A proline in a surface loop stands out at this site on the SPOC domain of mouse RNA-binding protein 15. The starting nanobody surrounds it with aromatic side chains and reaches across to neighboring strands and helices. All structures and binding outcomes described here are computed predictions, and none comes from an experiment.

Target sequence: VAASSPKLCLAWQGMLLLKNSNFPSNMHLLQGDLQVASSLLVEGSTGGKVAQLKITQRLRLDQPKLDEVTRRIKVAGPNGYAILLAVPGSSDSRSSSSSATSDTAASTQRPLRNLVSYLKQKQAAGVISLPVGGNKDKENTGVLHAFPPCEFSQQFLDSPAKALAKSEEDYLVMIIVRAK

Starting nanobody: QVQLQESGGGLVQPGGSLRLSCAASGFTISEANMYWVRQAPEKGLEWVSTILSILNIEYYKDSVKGRFTVSRDNAKNTLYLQMNSLKPEDAAQYYCAKSEYNVFSFGGSVGALDYRGQGTQVTVSS

The predicted pose of the binder on its target:
């Protein structure tokens, strides 16, 4: 009898965006509080589910920046962060129901490994402010850092996560921290 | 086969100190996020402290910050909770715990803690 496949909680499903490219992705909880992810991965104006997360900034992977991310996790507390594993999502075939991008120019769908390569080349994590669209008059805000494989981010991978990742070029480690 | 065994409880006066120990077997304690939780009579489990396996991060319930310190000794595969300035409200059965996954939520009870020991009783007199 083989042990069943490792169980990782699917926390989010959608498209990561960078410039004119979209990257179908699934994010599974590795550590932290699932409610951080569920409460921040929303449209700020409606509170509804968000299907697209746009990387708008980069964070260079130098030690002072990594130390600051670590400090923010510590200050946020056990209910103030979530760490997720992003892996390639199921891209819809042509027969899937609609996901036409109505308000943006059609972006080119590319495999997640292209985004991983880009961030590795830049020696940077992607940065996404949450919730999407901003949060007027609300205190529930946070930042998502999308780390490519690197010494800092690889420390969060256990055996179930490695089974999902398949290769070093197929994953990002997403760290979401609530703002204070 | 993960096993956790708590010890070090006892009777102490208000303001006193105790150090709880949690001997772990079946896994390497430095590679797991470890938790201290407690249960007073007729109450649910209450989270007390967490020490992450990585990043050297320790978390504490607000009511114990500055009084309690979580630590571990990797050579002995043992988790500790140093409790100082003990108050009557700290009296409880104390457990160390770990989960199969590093997922939790707090709201009056501790989330999916897959393994815990049998606990050790802390009584604060008067």
């Amino acid at each position: 009898v083989a042990a069943s496949s490792p169980k990782l909680c699917l926390a989010w499903q959608g498209m990561l965006l960078l410039k004119n490219s979209n990257f179908p992705s699934n994010m599974h909880l590795l550590q932290g509080d699932l409610q951080v992810a569920s409460s921040l991965l929303v449209e700020g104006s409606t509170g509804g589910k968000v299907a697209q997360l746009k990387i708008t900034q980069r964070l260079r992977l130098d030690q002072p920046k990594l130390d600051e991310v670590t400090r923010r996790i510590k200050v946020a507390g056990p209910n103030g962060y979530a760490i997720l594993l992003a892996v390639p999502g199921s891209s819809d075939s042509r027969s899937s129901s609609s996901s036409a991008t109505s308000d943006t120019a059609a972006s080119t769908q590319r495999p997640l490994r292209n985004l991983v390569s880009y961030l590795k080349q830049k020696q940077a994590a992607g940065v996404i402010s949450l919730p999407v669209g901003g949060n007027k008059d609300k205190e529930n805000t946070g930042v998502l850092h999308a780390f490519p494989p690197c010494e800092f981010s690889q420390q969060f991978l256990d055996s179930p996560a490695k089974a999902l990742a398949k290769s070093e070029e197929d994953y990002l480690v997403m760290i979401i921290v609530r703002a204070k | 086969q993960v096993q956790l065994q708590e010890s070090g409880g006892g009777l102490v006066q208000p303001g006193g100190s105790l150090r709880l120990s949690c001997a772990a077997s079946g896994f390497t304690i430095s590679e797991a996020n470890m938790y201290w939780v407690r249960q007073a009579p007729e109450k649910g489990l209450e989270w007390v402290s967490t020490i992450l396996s990585i990043l050297n991060i320790e978390y504490y319930k607000d009511s114990v910050k500055g009084r309690f310190t979580v630590s571990r000794d990797n050579a002995k595969n043992t988790l500790y909770l140093q409790m100082n300035s003990l108050k009557p409200e700290d009296a409880a059965q104390y457990y160390c715990a770990k989960s199969e996954y590093n997922v939790f939520s707090f709201g009056g009870s501790v989330g999916a803690l897959d393994y815990r020991g049998q606990g050790t009783q802390v009584t604060v007199s008067s």

Residues are numbered sequentially along each chain, not by an antibody scheme. The proline, target P78, meets binder W47 in the framework, Y59 in CDR2, and F104 and F106 in CDR3. Each round edits the reference, meaning the best binder so far.

## Round 1: Y59K

Binder Y59 hydrogen-bonds to the backbone of target I73 and lies against target K74, G77, P78 and Y81. With Y59K, the modelled interaction gets weaker, and the edit is dropped. No reliable pose emerges, but a flexible lysine is probably a poor substitute for the broad ring and its hydroxyl.

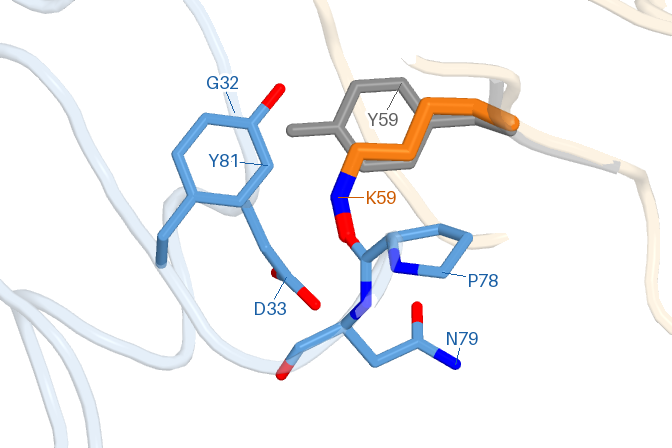
Y59K near target G32, D33, P78, N79 and Y81, with the old binder laid onto the new pose (old side chain gray, new orange, target residues blue). Here and below, any dashes link polar atoms that lie close in one sampled model; the text counts only contacts that most of the models share.

## Round 2: Y59M and N102T

Y59M replaces the same tyrosine, while N102T alters a CDR3 residue resting on target Q31. The pair is predicted to destabilize the complex and is set aside. The binder cannot be placed with confidence, and the effects of the two edits cannot be separated.

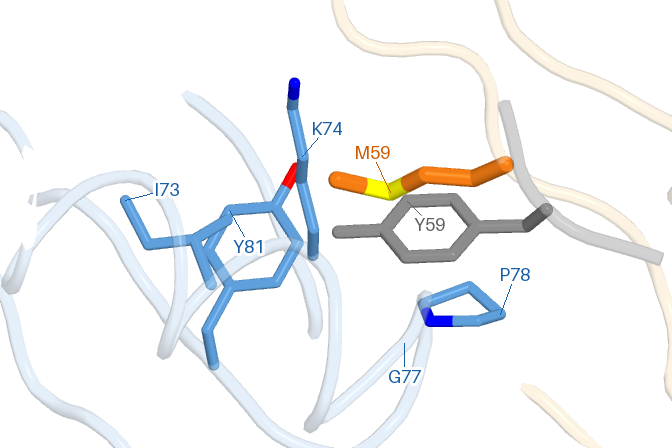
Y59M with target I73, K74, G77, P78 and Y81.

## Round 3: L52V and S109L

L52V shortens a CDR2 side chain that grazes target Q31 and Y81, and S109L changes a CDR3 residue with no lasting target contact. Predicted binding is essentially unchanged, so the reference stands. Both new residues behave like the old ones. Elsewhere, binder V103 and F104 gain contacts while Y59 and Y101 lose some, perhaps an even trade.

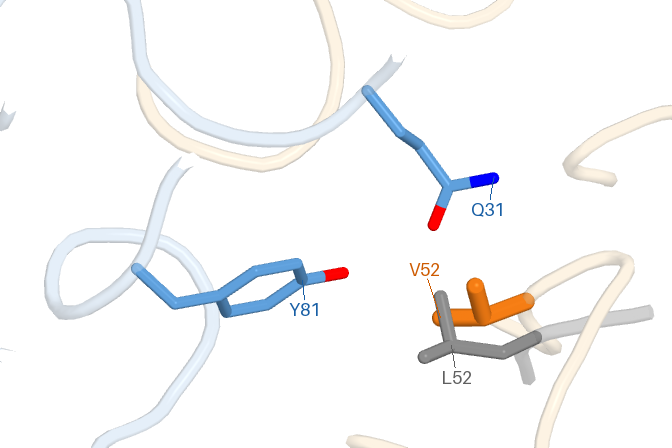
L52V beside target Q31 and Y81.

## Round 4: F106G

F106G removes a CDR3 ring that lies against target P78 and N79. The modelled interaction gets much stronger, and this design becomes the reference.

The glycine only brushes target D33 and Q35. However, binder L55 gains contact with target F152 and binder I57 with target T70, while binder Y101 exchanges target L8 for S5. Losing bulk or gaining backbone freedom probably lets CDR3 settle differently and CDR2 sit closer to the helices. A side chain can touch the target and still hinder the overall fit.

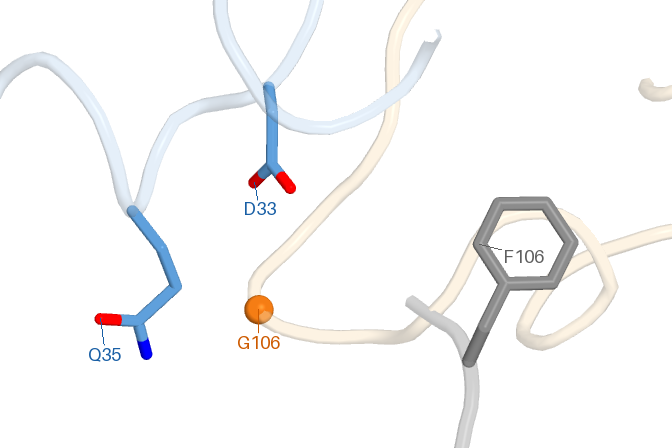
F106G near target D33 and Q35, with the old binder laid onto the new pose.

## Round 5: L52I and G107I

Binder L52 now rests on target Y81, and binder G107 lightly touches target D33. Together, L52I and G107I are predicted to destabilize the complex greatly, and neither is kept. There is no dependable pose to inspect. Isoleucine branches next to the backbone and could crowd either position.

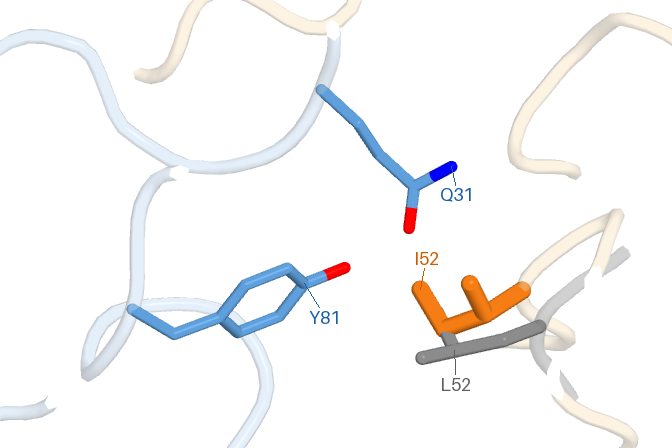
L52I beside target Q31 and Y81.

## Round 6: Y59R

Y59R replaces the tyrosine that bonds to the backbone of target I73 and contacts K74, G77 and P78. The modelled interaction becomes much weaker, leaving the reference in place. As with lysine, the pose is uncertain. Arginine can donate hydrogen bonds, so the result suggests that ring shape matters, or that positive charge is unwelcome beside target K74.

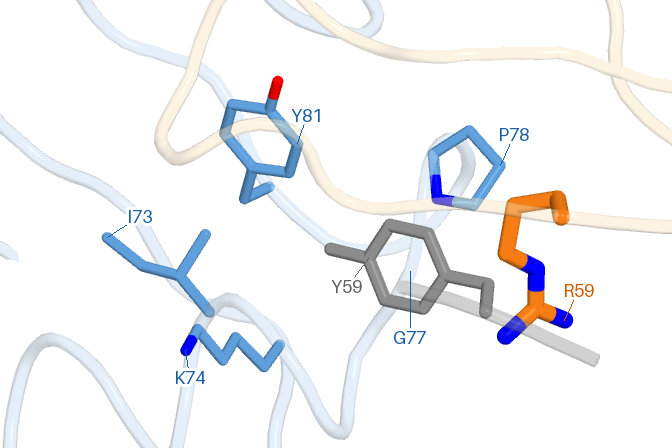
Y59R with target I73, K74, G77, P78 and Y81.

## Round 7: N102T and V103W

Binder N102 touches target Q31 and shares a backbone hydrogen bond with target G32, while binder V103 sits on target L29 and Q31. Combining N102T with V103W is predicted to destabilize the complex severely, and both are discarded. No trustworthy pose results. Bulky tryptophan or branched threonine may disturb the close approach to the target strand.

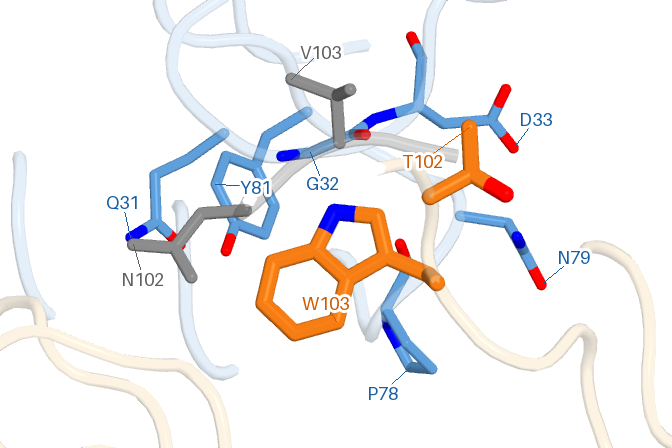
V103W and N102T near target Q31, G32, D33, P78, N79 and Y81, with the old binder laid onto the new pose.

## Round 8: F104Q

Binder F104 now makes backbone hydrogen bonds with target G32 and L34 and lies against G32 and D33. With F104Q, the modelled interaction gets slightly stronger, and the edit joins F106G in the reference.

Glutamine preserves those contacts and adds a hydrogen bond to the backbone of target P78. Binder N33 and I54 also pick up target Q31, although binder Y101 leaves target S5. The added hydrogen bonding may account for the small gain.

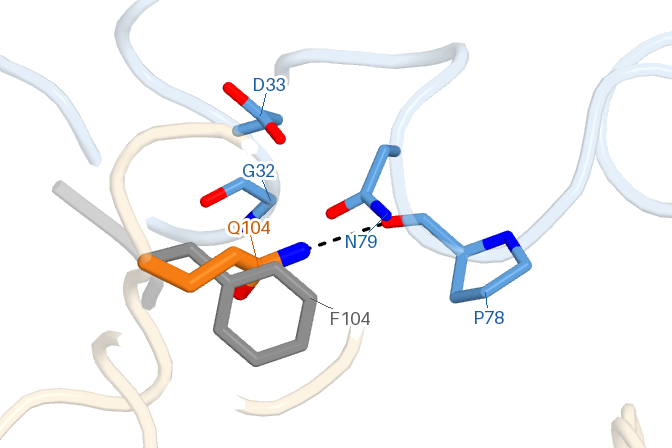
F104Q among target G32, D33, P78 and N79.

## Round 9: G107L

G107L adds a side chain where the binder skims target D33 and N79. A large destabilization of the complex is predicted, so glycine stays. The leucine hardly engages target N79. Binder G108 gains a backbone hydrogen bond to that residue, but binder N33 and S53 lose their bonds to target Q31, and binder L55 loses target F152. Bulk here appears to unseat other parts of the interface, which could also apply to round 5.

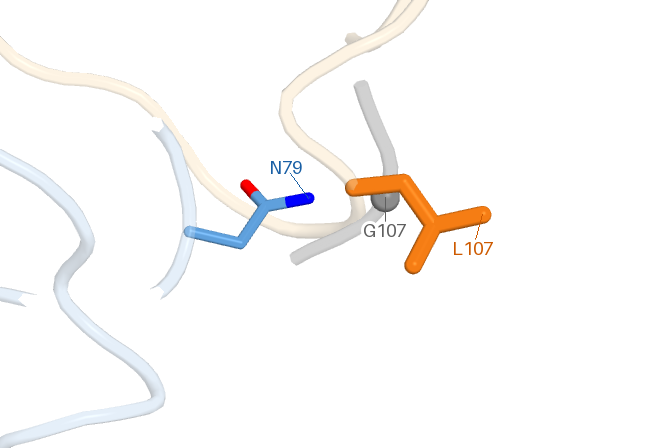
G107L beside target N79.

## Round 10: Y101R and Q104K

Y101R replaces a ring touching target P6. Q104K replaces the glutamine that lies along target G32 to L34 and bonds to the P78 backbone. The pair is predicted to stabilize the complex, and both edits enter the reference.

Binder R101 forms a salt bridge with target D158 and a hydrogen bond to the backbone of target L29. Binder K104 keeps the backbone bonds to target G32 and L34 and forms a salt bridge with D33. Matching these acidic residues probably outweighs the lost bonds to target P78 and Q31, though neither edit can take sole credit.

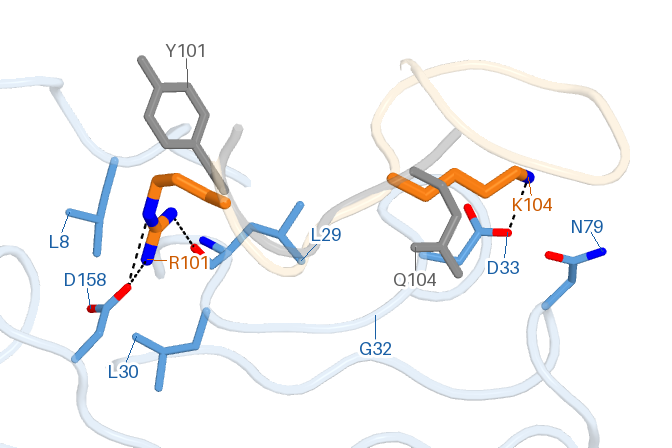
Q104K and Y101R with target L29, G32, D33 and D158 among the surrounding residues.

## Round 11: R101L and K104F

R101L and K104F put hydrophobic side chains in place of the partners of target D158 and D33. The modelled interaction gets far weaker, and the reference is retained. Binder L101 lies on target P6 and K7, while binder F104 meets target P78 and N79 and loses its backbone bond to L34. Both salt bridges vanish and several CDR2 contacts go too, which together probably explain the decline.

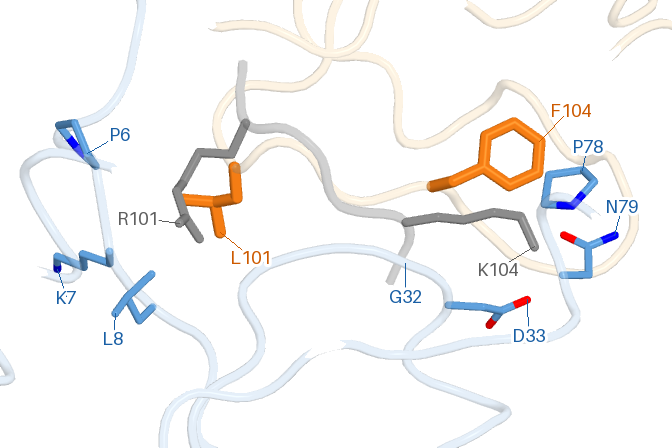
K104F and R101L near target P6, K7, G32, D33, P78 and N79.

## Round 12: I54V

I54V trims a CDR2 residue touching target Q31, Q155 and F156. The modelled interaction holds about steady, and the edit is not adopted. Valine loses target Q31 but keeps the helix contacts, which may be enough. Binder K104 also trades its salt bridge for a hydrogen bond to target N79.

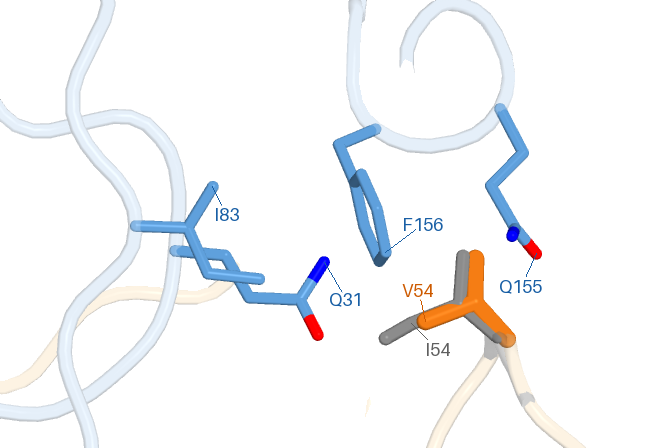
I54V with target Q31, I83, Q155 and F156.

## Round 13: Y59F

Y59F removes only the hydroxyl from the tyrosine bonded to the backbone of target I73. This is predicted to destabilize the complex, so tyrosine remains. Phenylalanine still contacts target K74, G77, P78 and Y81, but the hydrogen bond is gone, and binder L52 and I54 lose contacts. The hydroxyl probably helps anchor CDR2, consistent with the other replacements here.

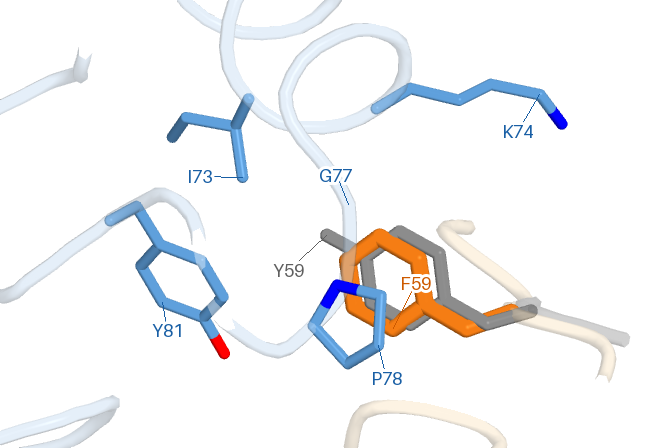
Y59F with target I73, K74, G77, P78 and Y81.

## Round 14: V103G and K104F

V103G removes a side chain lying along target L29, L30 and Q31, and K104F removes the charge paired with target D33. Predicted stability stays about the same, and the reference is kept.

Binder G103 makes only faint contact, but F104 retains the backbone bonds to target G32 and L34. New hydrogen bonds to target Q31 and Q35 may offset the losses. Lysine thus seems dispensable in this setting, hinting that R101L contributes to the decline in round 11.

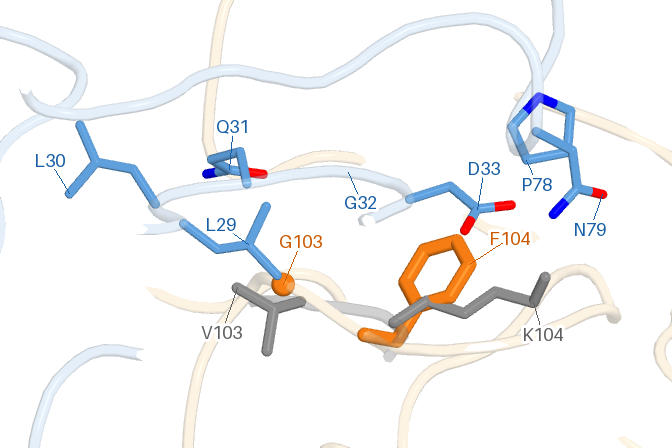
K104F and V103G near target L29 through D33, P78 and N79.

## Round 15: R101G

R101G removes the arginine that reaches target D158 and the L29 backbone. The modelled interaction gets weaker, and the edit is rejected. Glycine makes no persistent contact, and the binder shifts: its N102 moves from target Q31 to K7 and L8, while its W47 and L52 leave target P78 and Y81. The arginine likely helps hold the binder's orientation.

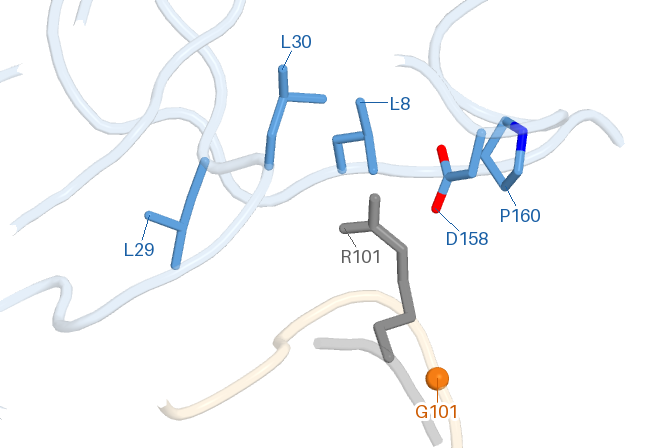
R101G with target L8, L29, L30, D158 and P160.

## What the target favors

The best design comes from round 10. It differs from the start by Y101R, F104K and F106G, and its modelled interaction is much stronger, with a confidently predicted interface.

Final nanobody: QVQLQESGGGLVQPGGSLRLSCAASGFTISEANMYWVRQAPEKGLEWVSTILSILNIEYYKDSVKGRFTVSRDNAKNTLYLQMNSLKPEDAAQYYCAKSERNVKSGGGSVGALDYRGQGTQVTVSS

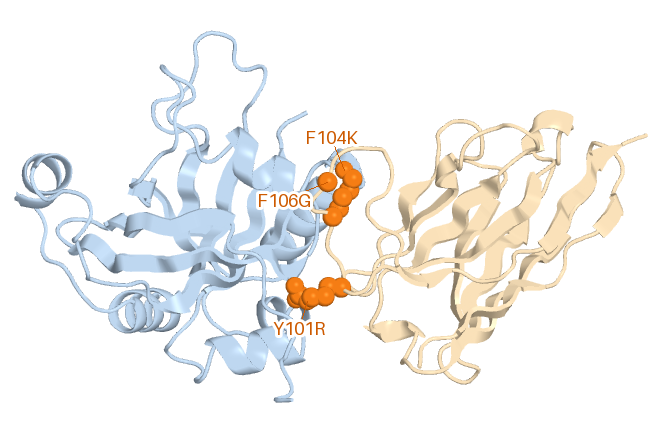
The whole final complex, with the target pale blue, the binder pale orange and the side chains that differ from the start as orange spheres.

In CDR2, the predictions favor tyrosine at position 59, with its ring against the target's P78 loop and its hydroxyl at the I73 backbone. Lysine, arginine and even phenylalanine fare worse. Aliphatic side chains at binder positions 54, 55 and 57 cover the target helices, and valine is tolerated at 54.

In CDR3, they favor arginine at 101, facing target D158, and a backbone at 102 and 104 that bonds to target G32 and L34. The side chain at 104 is more forgiving: glutamine has a slight edge over phenylalanine, and lysine can pair with target D33. Glycine is preferred at 106 and 107, where the predictions argue against bulky hydrophobic side chains.